# Side-chain swaps in a nanobody against a YbjN domain protein

The target is a YbjN domain-containing protein from Miltoncostaea.

Target sequence: MDDAAPARISAHLEEIGADTERRGDREWVVQVPCTKRGAIGVLLQARERTLLLRAFVVRGPDRAHADVYARLLHKNLAIRDWRFGIDGHGDIYAVADTPLDGLDGDRIDGLLGALSTLVDETFESIVRMGFDVPEGIEFRPPPRMDEAAGRT

Starting nanobody, numbered sequentially along the chain: QVQLVETGGGLVQTGGSLRLSCKASGRNISFFDMGWFRQAPGKERDFVAKISQPFDFATYADSVKGRFTISRDNASNMVYLLMNNLKPEDTAVYYCAAHDPFSRSGYGADDWDYWGQGTQVTVSS

The predicted pose of the binder on its target:
Amino acid sequence: MDDAAPARISAHLEEIGADTERRGDREWVVQVPCTKRGAIGVLLQARERTLLLRAFVVRGPDRAHADVYARLLHKNLAIRDWRFGIDGHGDIYAVADTPLDGLDGDRIDGLLGALSTLVDETFESIVRMGFDVPEGIEFRPPPRMDEAAGRT
Amino acid sequence: QVQLVETGGGLVQTGGSLRLSCKASGRNISFFDMGWFRQAPGKERDFVAKISQPFDFATYADSVKGRFTISRDNASNMVYLLMNNLKPEDTAVYYCAAHDPFSRSGYGADDWDYWGQGTQVTVSS
């Protein structure tokens, strides 16, 4: 085990301003904003040589299971680092990993931003296909950067 | 650690209604799947309902669909189970539970990490 990795990862998360909750010596949860889904929690786990990232995207659909899962598999061919997967009950996750060696805040920030983009590109279509969308839910574009940051 | 305390159980007649409440402390419930299980005497703890991000999508056991509604208020760290049209077969101890969704789906009791003490619901004929 790289005993210094947790301190470095915590420092990287603080440096990039990630909304982080420490969950153990080698575990963090980071909240990542997504416009279509809302915020998504990402579990970070520091293993011996890798940082594992895992996010719960949405529970398994009520219908159109084959079409929903095929959409995710097709997306997997076109994306880097991240991959969609399902558990034994069909609930939908995204997972990634990266080496601890040479890991910096820019790499972590890039992975978190890539997840946000991936979710926003995929989420609306699978929810419309496989779920009854609750009344009043709208899939809106993200706010402009200056509005979201609270500057102006 | 999360602590869960259920209230609102009691005795009710067939066709009646109850609202169970679960107060969570220690950690914010917005990061968990929250749910309700029930256990009748001599039976295993059965799934009743869960509520999860995003959109607080709810999942119900078939035996309670259309009669029970799960909800939560993340700001007050509260989870609720509104039980309508109660039947004698709904008689059980009801448990509030919390599940970290990052590793497992949370449909079996063994998947849930935190449990309340339970509250008795008794539905008379």

Every structure here is predicted, and every binding outcome is computed from those structures rather than measured.

## F31H + F55D

The starting nanobody is the initial reference. Its Phe31, in CDR1, rests against target Gln31, while its Phe55, in CDR2, contacts target Arg37, Phe123, Ile137 and Phe139. With histidine at 31 and aspartate at 55, the mutant is predicted to bind far more weakly.

No reliable pose emerges. A charge among the largely nonpolar neighbours of position 55 is a likely cause, although this pair does not separate the swaps.

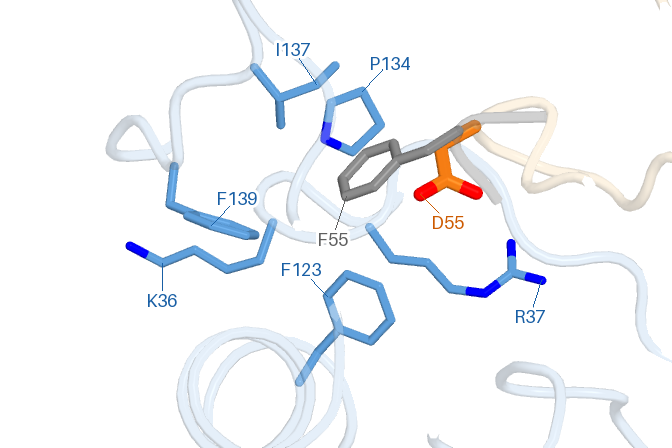
F55D near target Arg37, Phe123, Ile137 and Phe139, with the old side chain gray, the new one orange and target residues blue. Dashes in these pictures mark polar contacts in a single prediction; the description keeps to bonds found in a majority of the models.

## F31Y + S103A

This mutant adds a hydroxyl to binder Phe31, beside target Gln31, and removes one from CDR3 Ser103, which only grazes target Tyr93. Predicted binding is essentially unchanged, and the reference stays.

Tyr31 hydrogen-bonds to target Glu21 and lies against Val29, while the binder's Ala103 has no lasting contact. The new bond may simply replace bonds to water, or the swaps may offset each other.

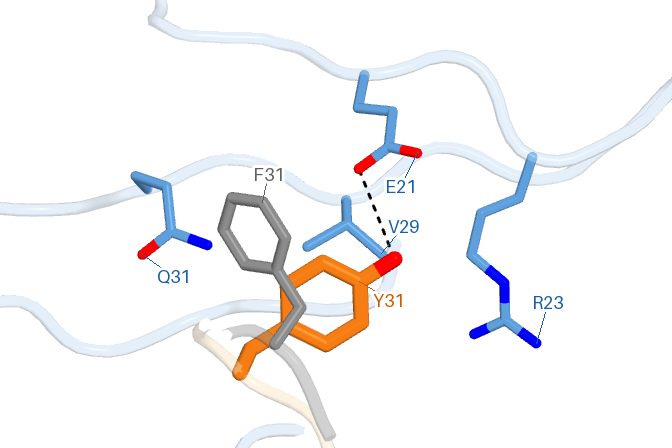
F31Y beside target Glu21, Arg23, Val29 and Gln31.

## S103T

Binder Ser103, in marginal contact with target Tyr93, gains a methyl group by becoming threonine. The mutant is predicted to bind about as tightly as the reference and is not kept.

Thr103 brushes target Leu43, Arg54 and Tyr93, and binder Phe55 trades target Arg37 for Pro134. The small side chains tried at 103 appear to contribute little.

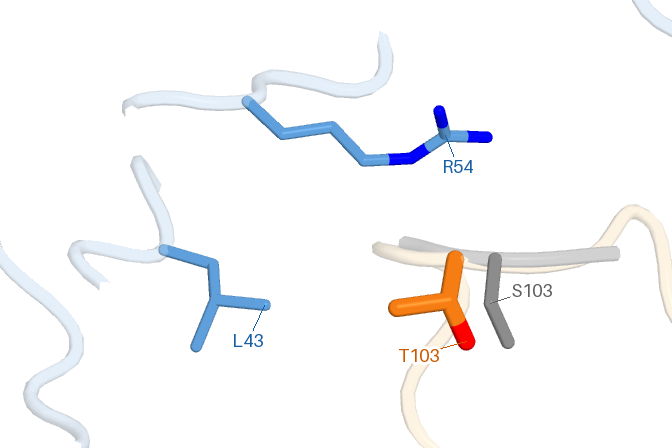
S103T with target Leu43 and Arg54.

## F55Y + A58G

Tyrosine replaces binder Phe55 against target Arg37, Phe123, Ile137 and Phe139, and glycine replaces CDR2 Ala58, which skims target Arg59. The prediction is that this mutant binds more weakly.

Tyr55 keeps the old contacts, adds target Pro134 and hydrogen-bonds to the backbone of target Lys36. Binder Ser105 shifts a hydrogen bond from target Asp87 to His89. These contacts do not explain the decline, which could reflect the cost of partly burying a hydroxyl or a loop loosened by glycine.

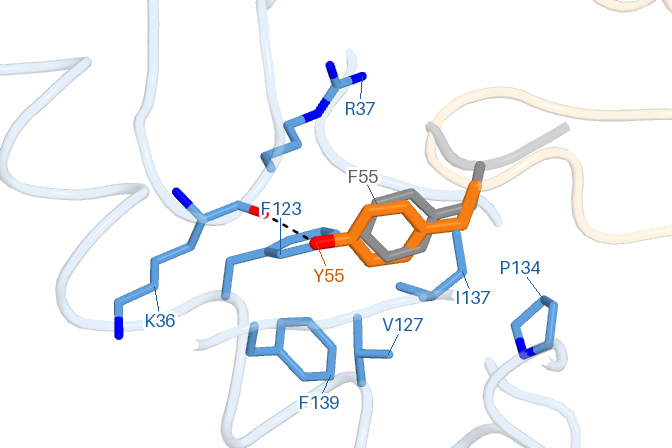
F55Y among target Lys36, Arg37, Phe123, Pro134, Ile137 and Phe139.

## P54I + F57Y

In CDR2, Pro54 sits against target Arg37, Val58 and Phe123, and Phe57 against target Val58, Arg59, Phe131 and Pro134. Swapping them for isoleucine and tyrosine gives a mutant predicted to bind much more weakly.

The complex is too uncertain for its contacts to be read. Losing proline's backbone constraint or bringing a hydroxyl to a mostly nonpolar surface could each be responsible.

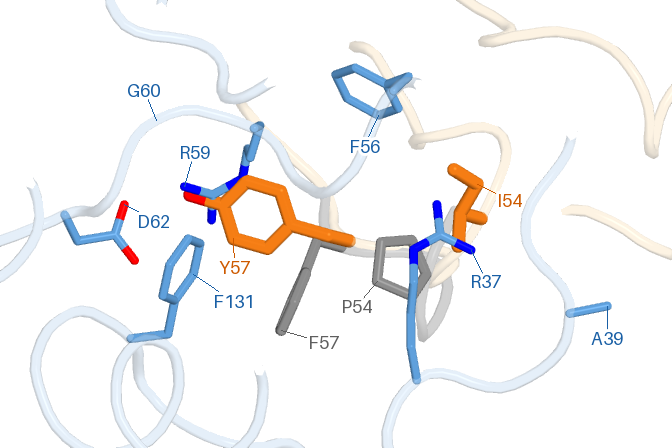
P54I and F57Y near target Arg37, Phe56, Arg59 and Phe131.

## F55A

Alanine removes the ring with which binder Phe55 touches target Arg37, Phe123, Ile137 and Phe139. Predicted binding weakens sharply.

The mutant has no dependable pose. Because this lone swap adds no charge, it suggests that the ring's nonpolar bulk helps anchor the nanobody.

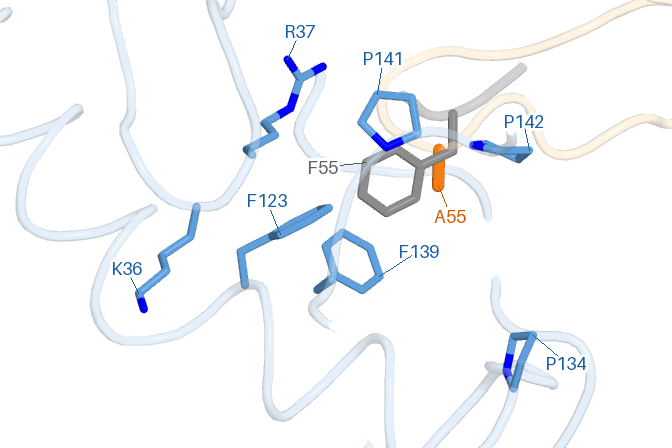
F55A with target Arg37, Phe123, Pro134 and Phe139.

## A58Y + S105N

Binder Ala58, at the edge of target Arg59, becomes tyrosine. Asparagine replaces CDR3 Ser105, which hydrogen-bonds to target Asp87 through backbone and side chain and leans on target His89. Together they leave the nanobody predicted to bind far more weakly.

No trustworthy arrangement is found. Both side chains grow, so crowding is plausible, but neither swap can be singled out.

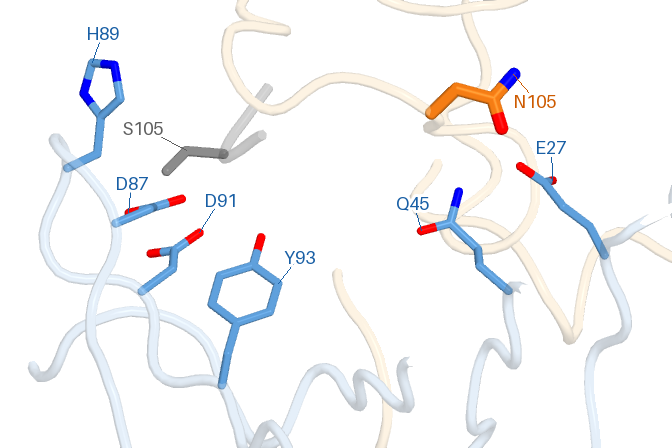
S105N near target Asp87, His89, Asp91 and Tyr93.

## P54L + S105D

Leucine takes the place of binder Pro54, beside target Arg37, Val58 and Phe123, and aspartate that of binder Ser105, beside target Asp87 and His89. This mutant is expected to bind much more weakly than the reference.

Its placement is unresolved. Asp105 might repel target Asp87, and leucine might reshape CDR2. Positions 54 and 105 change only alongside other swaps, so their individual importance is uncertain.

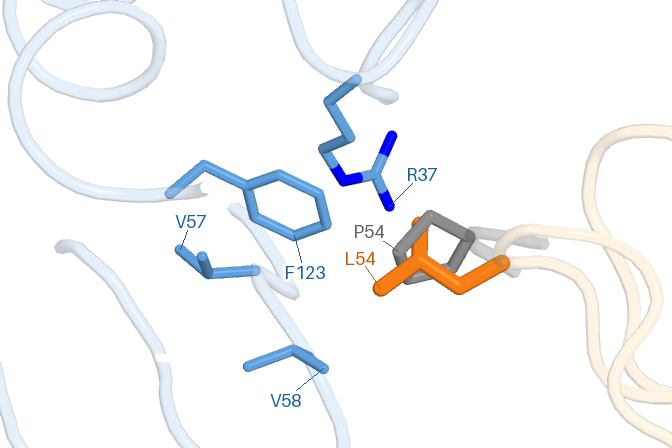
P54L beside target Arg37, Val57, Val58 and Phe123.

## F55D

Aspartate now replaces binder Phe55 on its own, facing target Arg37, Phe123, Ile137 and Phe139. A large loss in predicted binding follows.

Again there is no credible pose, so this swap suffices to account for the F31H + F55D result. The nearby positive charge of target Arg37 apparently cannot compensate for a missing ring and a carboxylate in nonpolar surroundings.

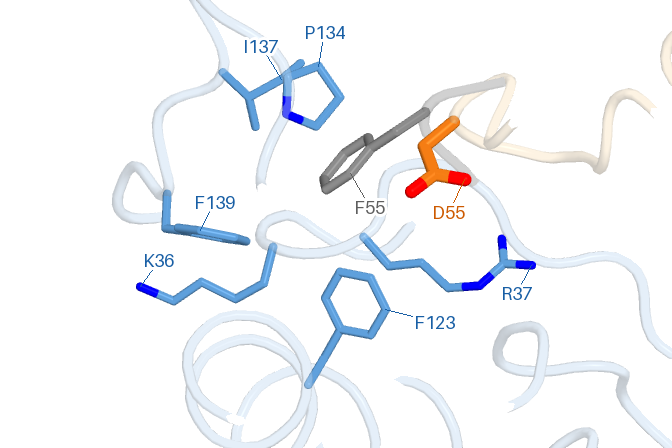
F55D facing target Lys36, Arg37, Phe123, Ile137 and Phe139.

## R104P

Arg104 in CDR3, only lightly in touch with target Asp87 and Tyr93, becomes proline. The mutant is predicted to bind more weakly.

Pro104 settles against target Asp87, while binder Tyr107 loses contact with target His89. Proline may bend the loop unfavorably, and the swap also removes a positive charge near an acidic residue.

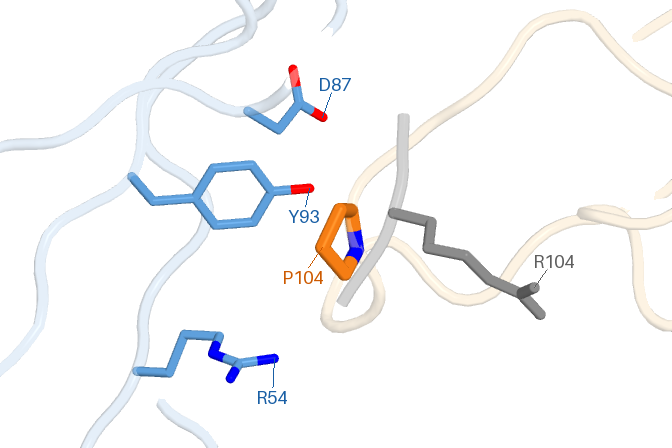
R104P with target Arg54, Asp87 and Tyr93.

## Y107R

Tyr107 in CDR3 lies against target His89 and is swapped for arginine. This mutant is predicted to bind more tightly and becomes the reference.

Arg107 has no persistent target contact. Binder Gln53 gains a hydrogen bond to target Arg37 and contact with target Phe56. Meanwhile, binder Lys50 loses its salt bridge to target Asp91, and binder Ser105 loses a hydrogen bond to target Asp87. The contacts offer no clear explanation, though a shifted pose or longer-range attraction to the target's acidic residues may contribute.

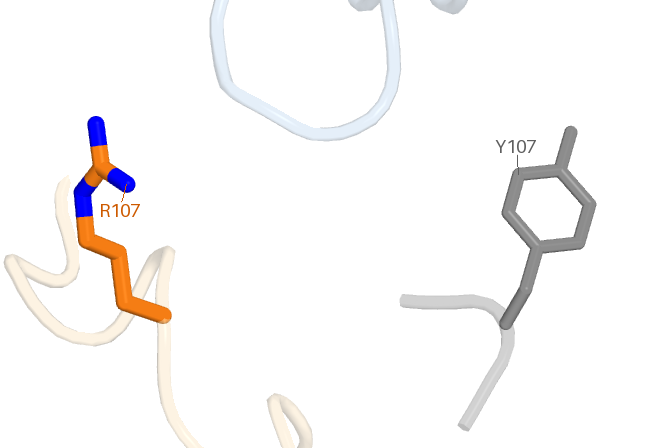
Y107R, with no target residue close enough to be drawn.

## N28W + D33Q

On the Y107R reference, tryptophan replaces CDR1 Asn28, which has no steady partner, and glutamine replaces CDR1 Asp33, whose negative charge lies near that of target Asp91. Tighter binding is predicted, and both swaps join the reference.

Trp28 spreads over target Glu21, Arg22, Arg23 and Val29 and hydrogen-bonds to Glu21. Binder Gln33 hydrogen-bonds to target Asp91. Binder Arg27 no longer sits close to target Arg23, and binder Gln53 gives up its recent contacts. Covering the strand surface and relieving charge repulsion are both plausible benefits, but their shares cannot be separated.

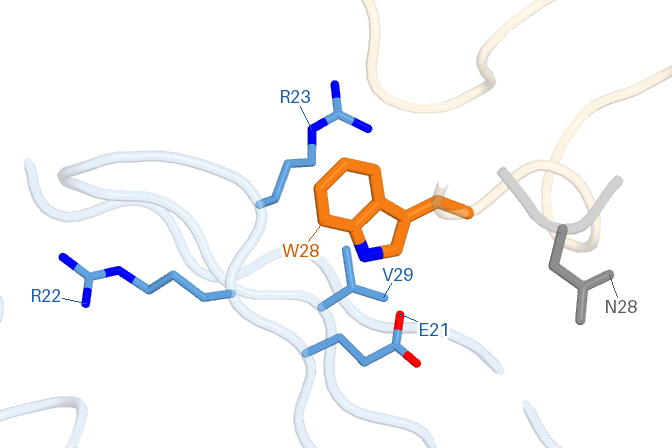
N28W beside target Glu21, Arg22, Arg23 and Val29.

## Q33R

Binder Gln33, hydrogen-bonded to target Asp91, becomes arginine. Against the updated reference, the mutant is predicted to bind more weakly, so glutamine stays.

Arg33 does form a salt bridge with target Asp91. Dehydrating and accommodating the long, charged side chain may cost more than the pairing returns, which would make a neutral hydrogen-bond donor the better fit.

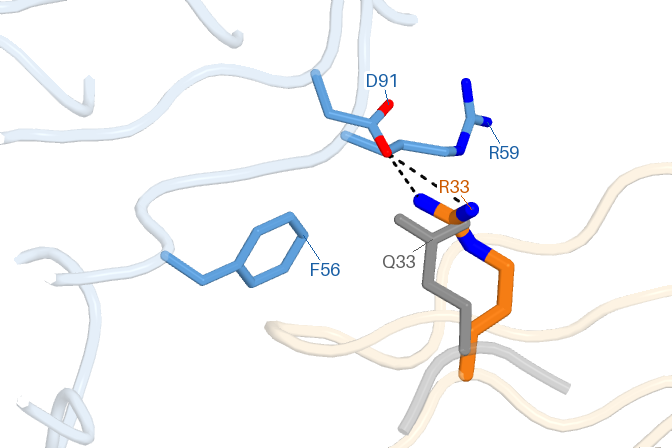
Q33R near target Phe56, Arg59 and Asp91.

## F55D + F57T

In the current reference, Phe55 contacts target Phe123, Ile137 and Phe139, and binder Phe57 contacts target Val58, Val127, Phe131 and Pro134. With aspartate and threonine in their places, the nanobody is predicted to bind far more weakly.

No convincing pose remains. The swaps kept in CDR1 and CDR3 evidently cannot make up for losing both rings. Since F55D alone disrupts the starting design, the effect of threonine is unknown.

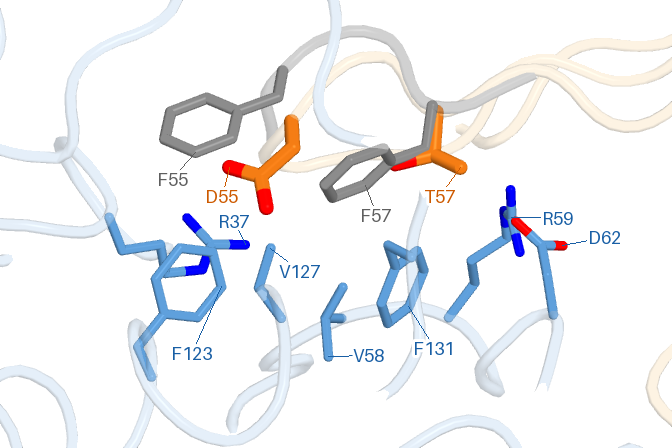
F55D and F57T near target Arg37, Val58, Phe123, Val127 and Phe131.

## F57Y

This swap adds a hydroxyl to binder Phe57, whose ring lies among target Val58, Val127, Phe131 and Pro134. The mutant is predicted to bind much more weakly, and the reference is retained.

Tyr57 keeps only target Phe131 and Pro134. Hydrogen bonds disappear from binder Ala58 and Thr59 to target Arg59, and from binder Gln33 to target Asp91. Binder Trp28 picks up target Asp19 and Gln31, and binder Phe31 picks up target Ile40. The nonpolar site probably accommodates the hydroxyl poorly, displacing the ring and shifting the wider interface.

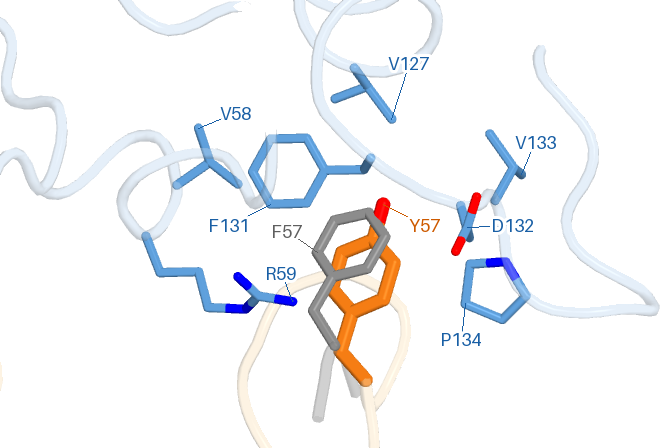
F57Y among target Val58, Arg59, Val127, Phe131 and Pro134.

## N28W + D33Q + Y107R and the target's preferences

The best design carries N28W + D33Q + Y107R. It is predicted to bind far more tightly than the starting nanobody, with moderate confidence in the modelled interface.

Final sequence: QVQLVETGGGLVQTGGSLRLSCKASGRWISFFQMGWFRQAPGKERDFVAKISQPFDFATYADSVKGRFTISRDNASNMVYLLMNNLKPEDTAVYYCAAHDPFSRSGRGADDWDYWGQGTQVTVSS

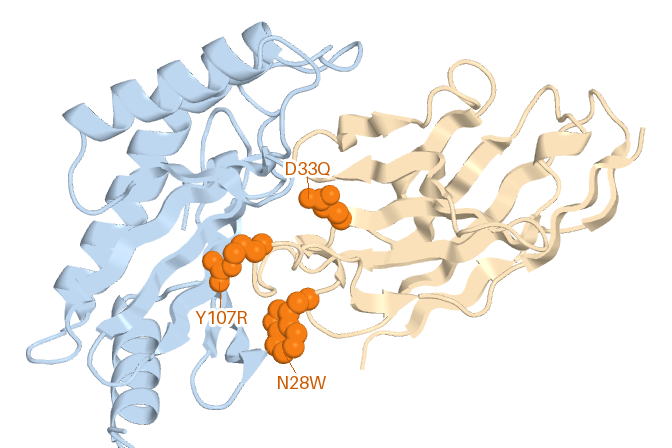
The whole final complex, with the target pale blue, the binder pale orange and the side chains of N28W + D33Q + Y107R as orange spheres.

The predictions favor a nonpolar CDR2 anchor: Phe55 against target Phe123, Ile137 and Phe139, and Phe57 against target Val58, Val127, Phe131 and Pro134. Beside them, binder Pro54 is probably worth keeping, and binder Ala58 and Thr59 hydrogen-bond to target Arg59. In CDR1, the favored combination is a large aromatic at 28, over the target's Glu21 to Arg23 strand, and a neutral amide at 33, facing target Asp91.

In CDR3, Asp100 pairs with target Arg23, Pro101 meets target Phe56, and Phe102 meets target Val42 and Leu43, although no swap tests these positions. Binder position 103 appears to accept small side chains, and arginine is preferred to tyrosine at 107.

The predictions argue against shrinking or acidifying binder position 55, adding a hydroxyl at 57, and placing arginine at 33 or proline at 104. Paired swaps also suggest caution with tyrosine at 55 and with changes at 54, 58 and 105. An extra hydrogen bond or salt bridge does not by itself bring tighter predicted binding to this target.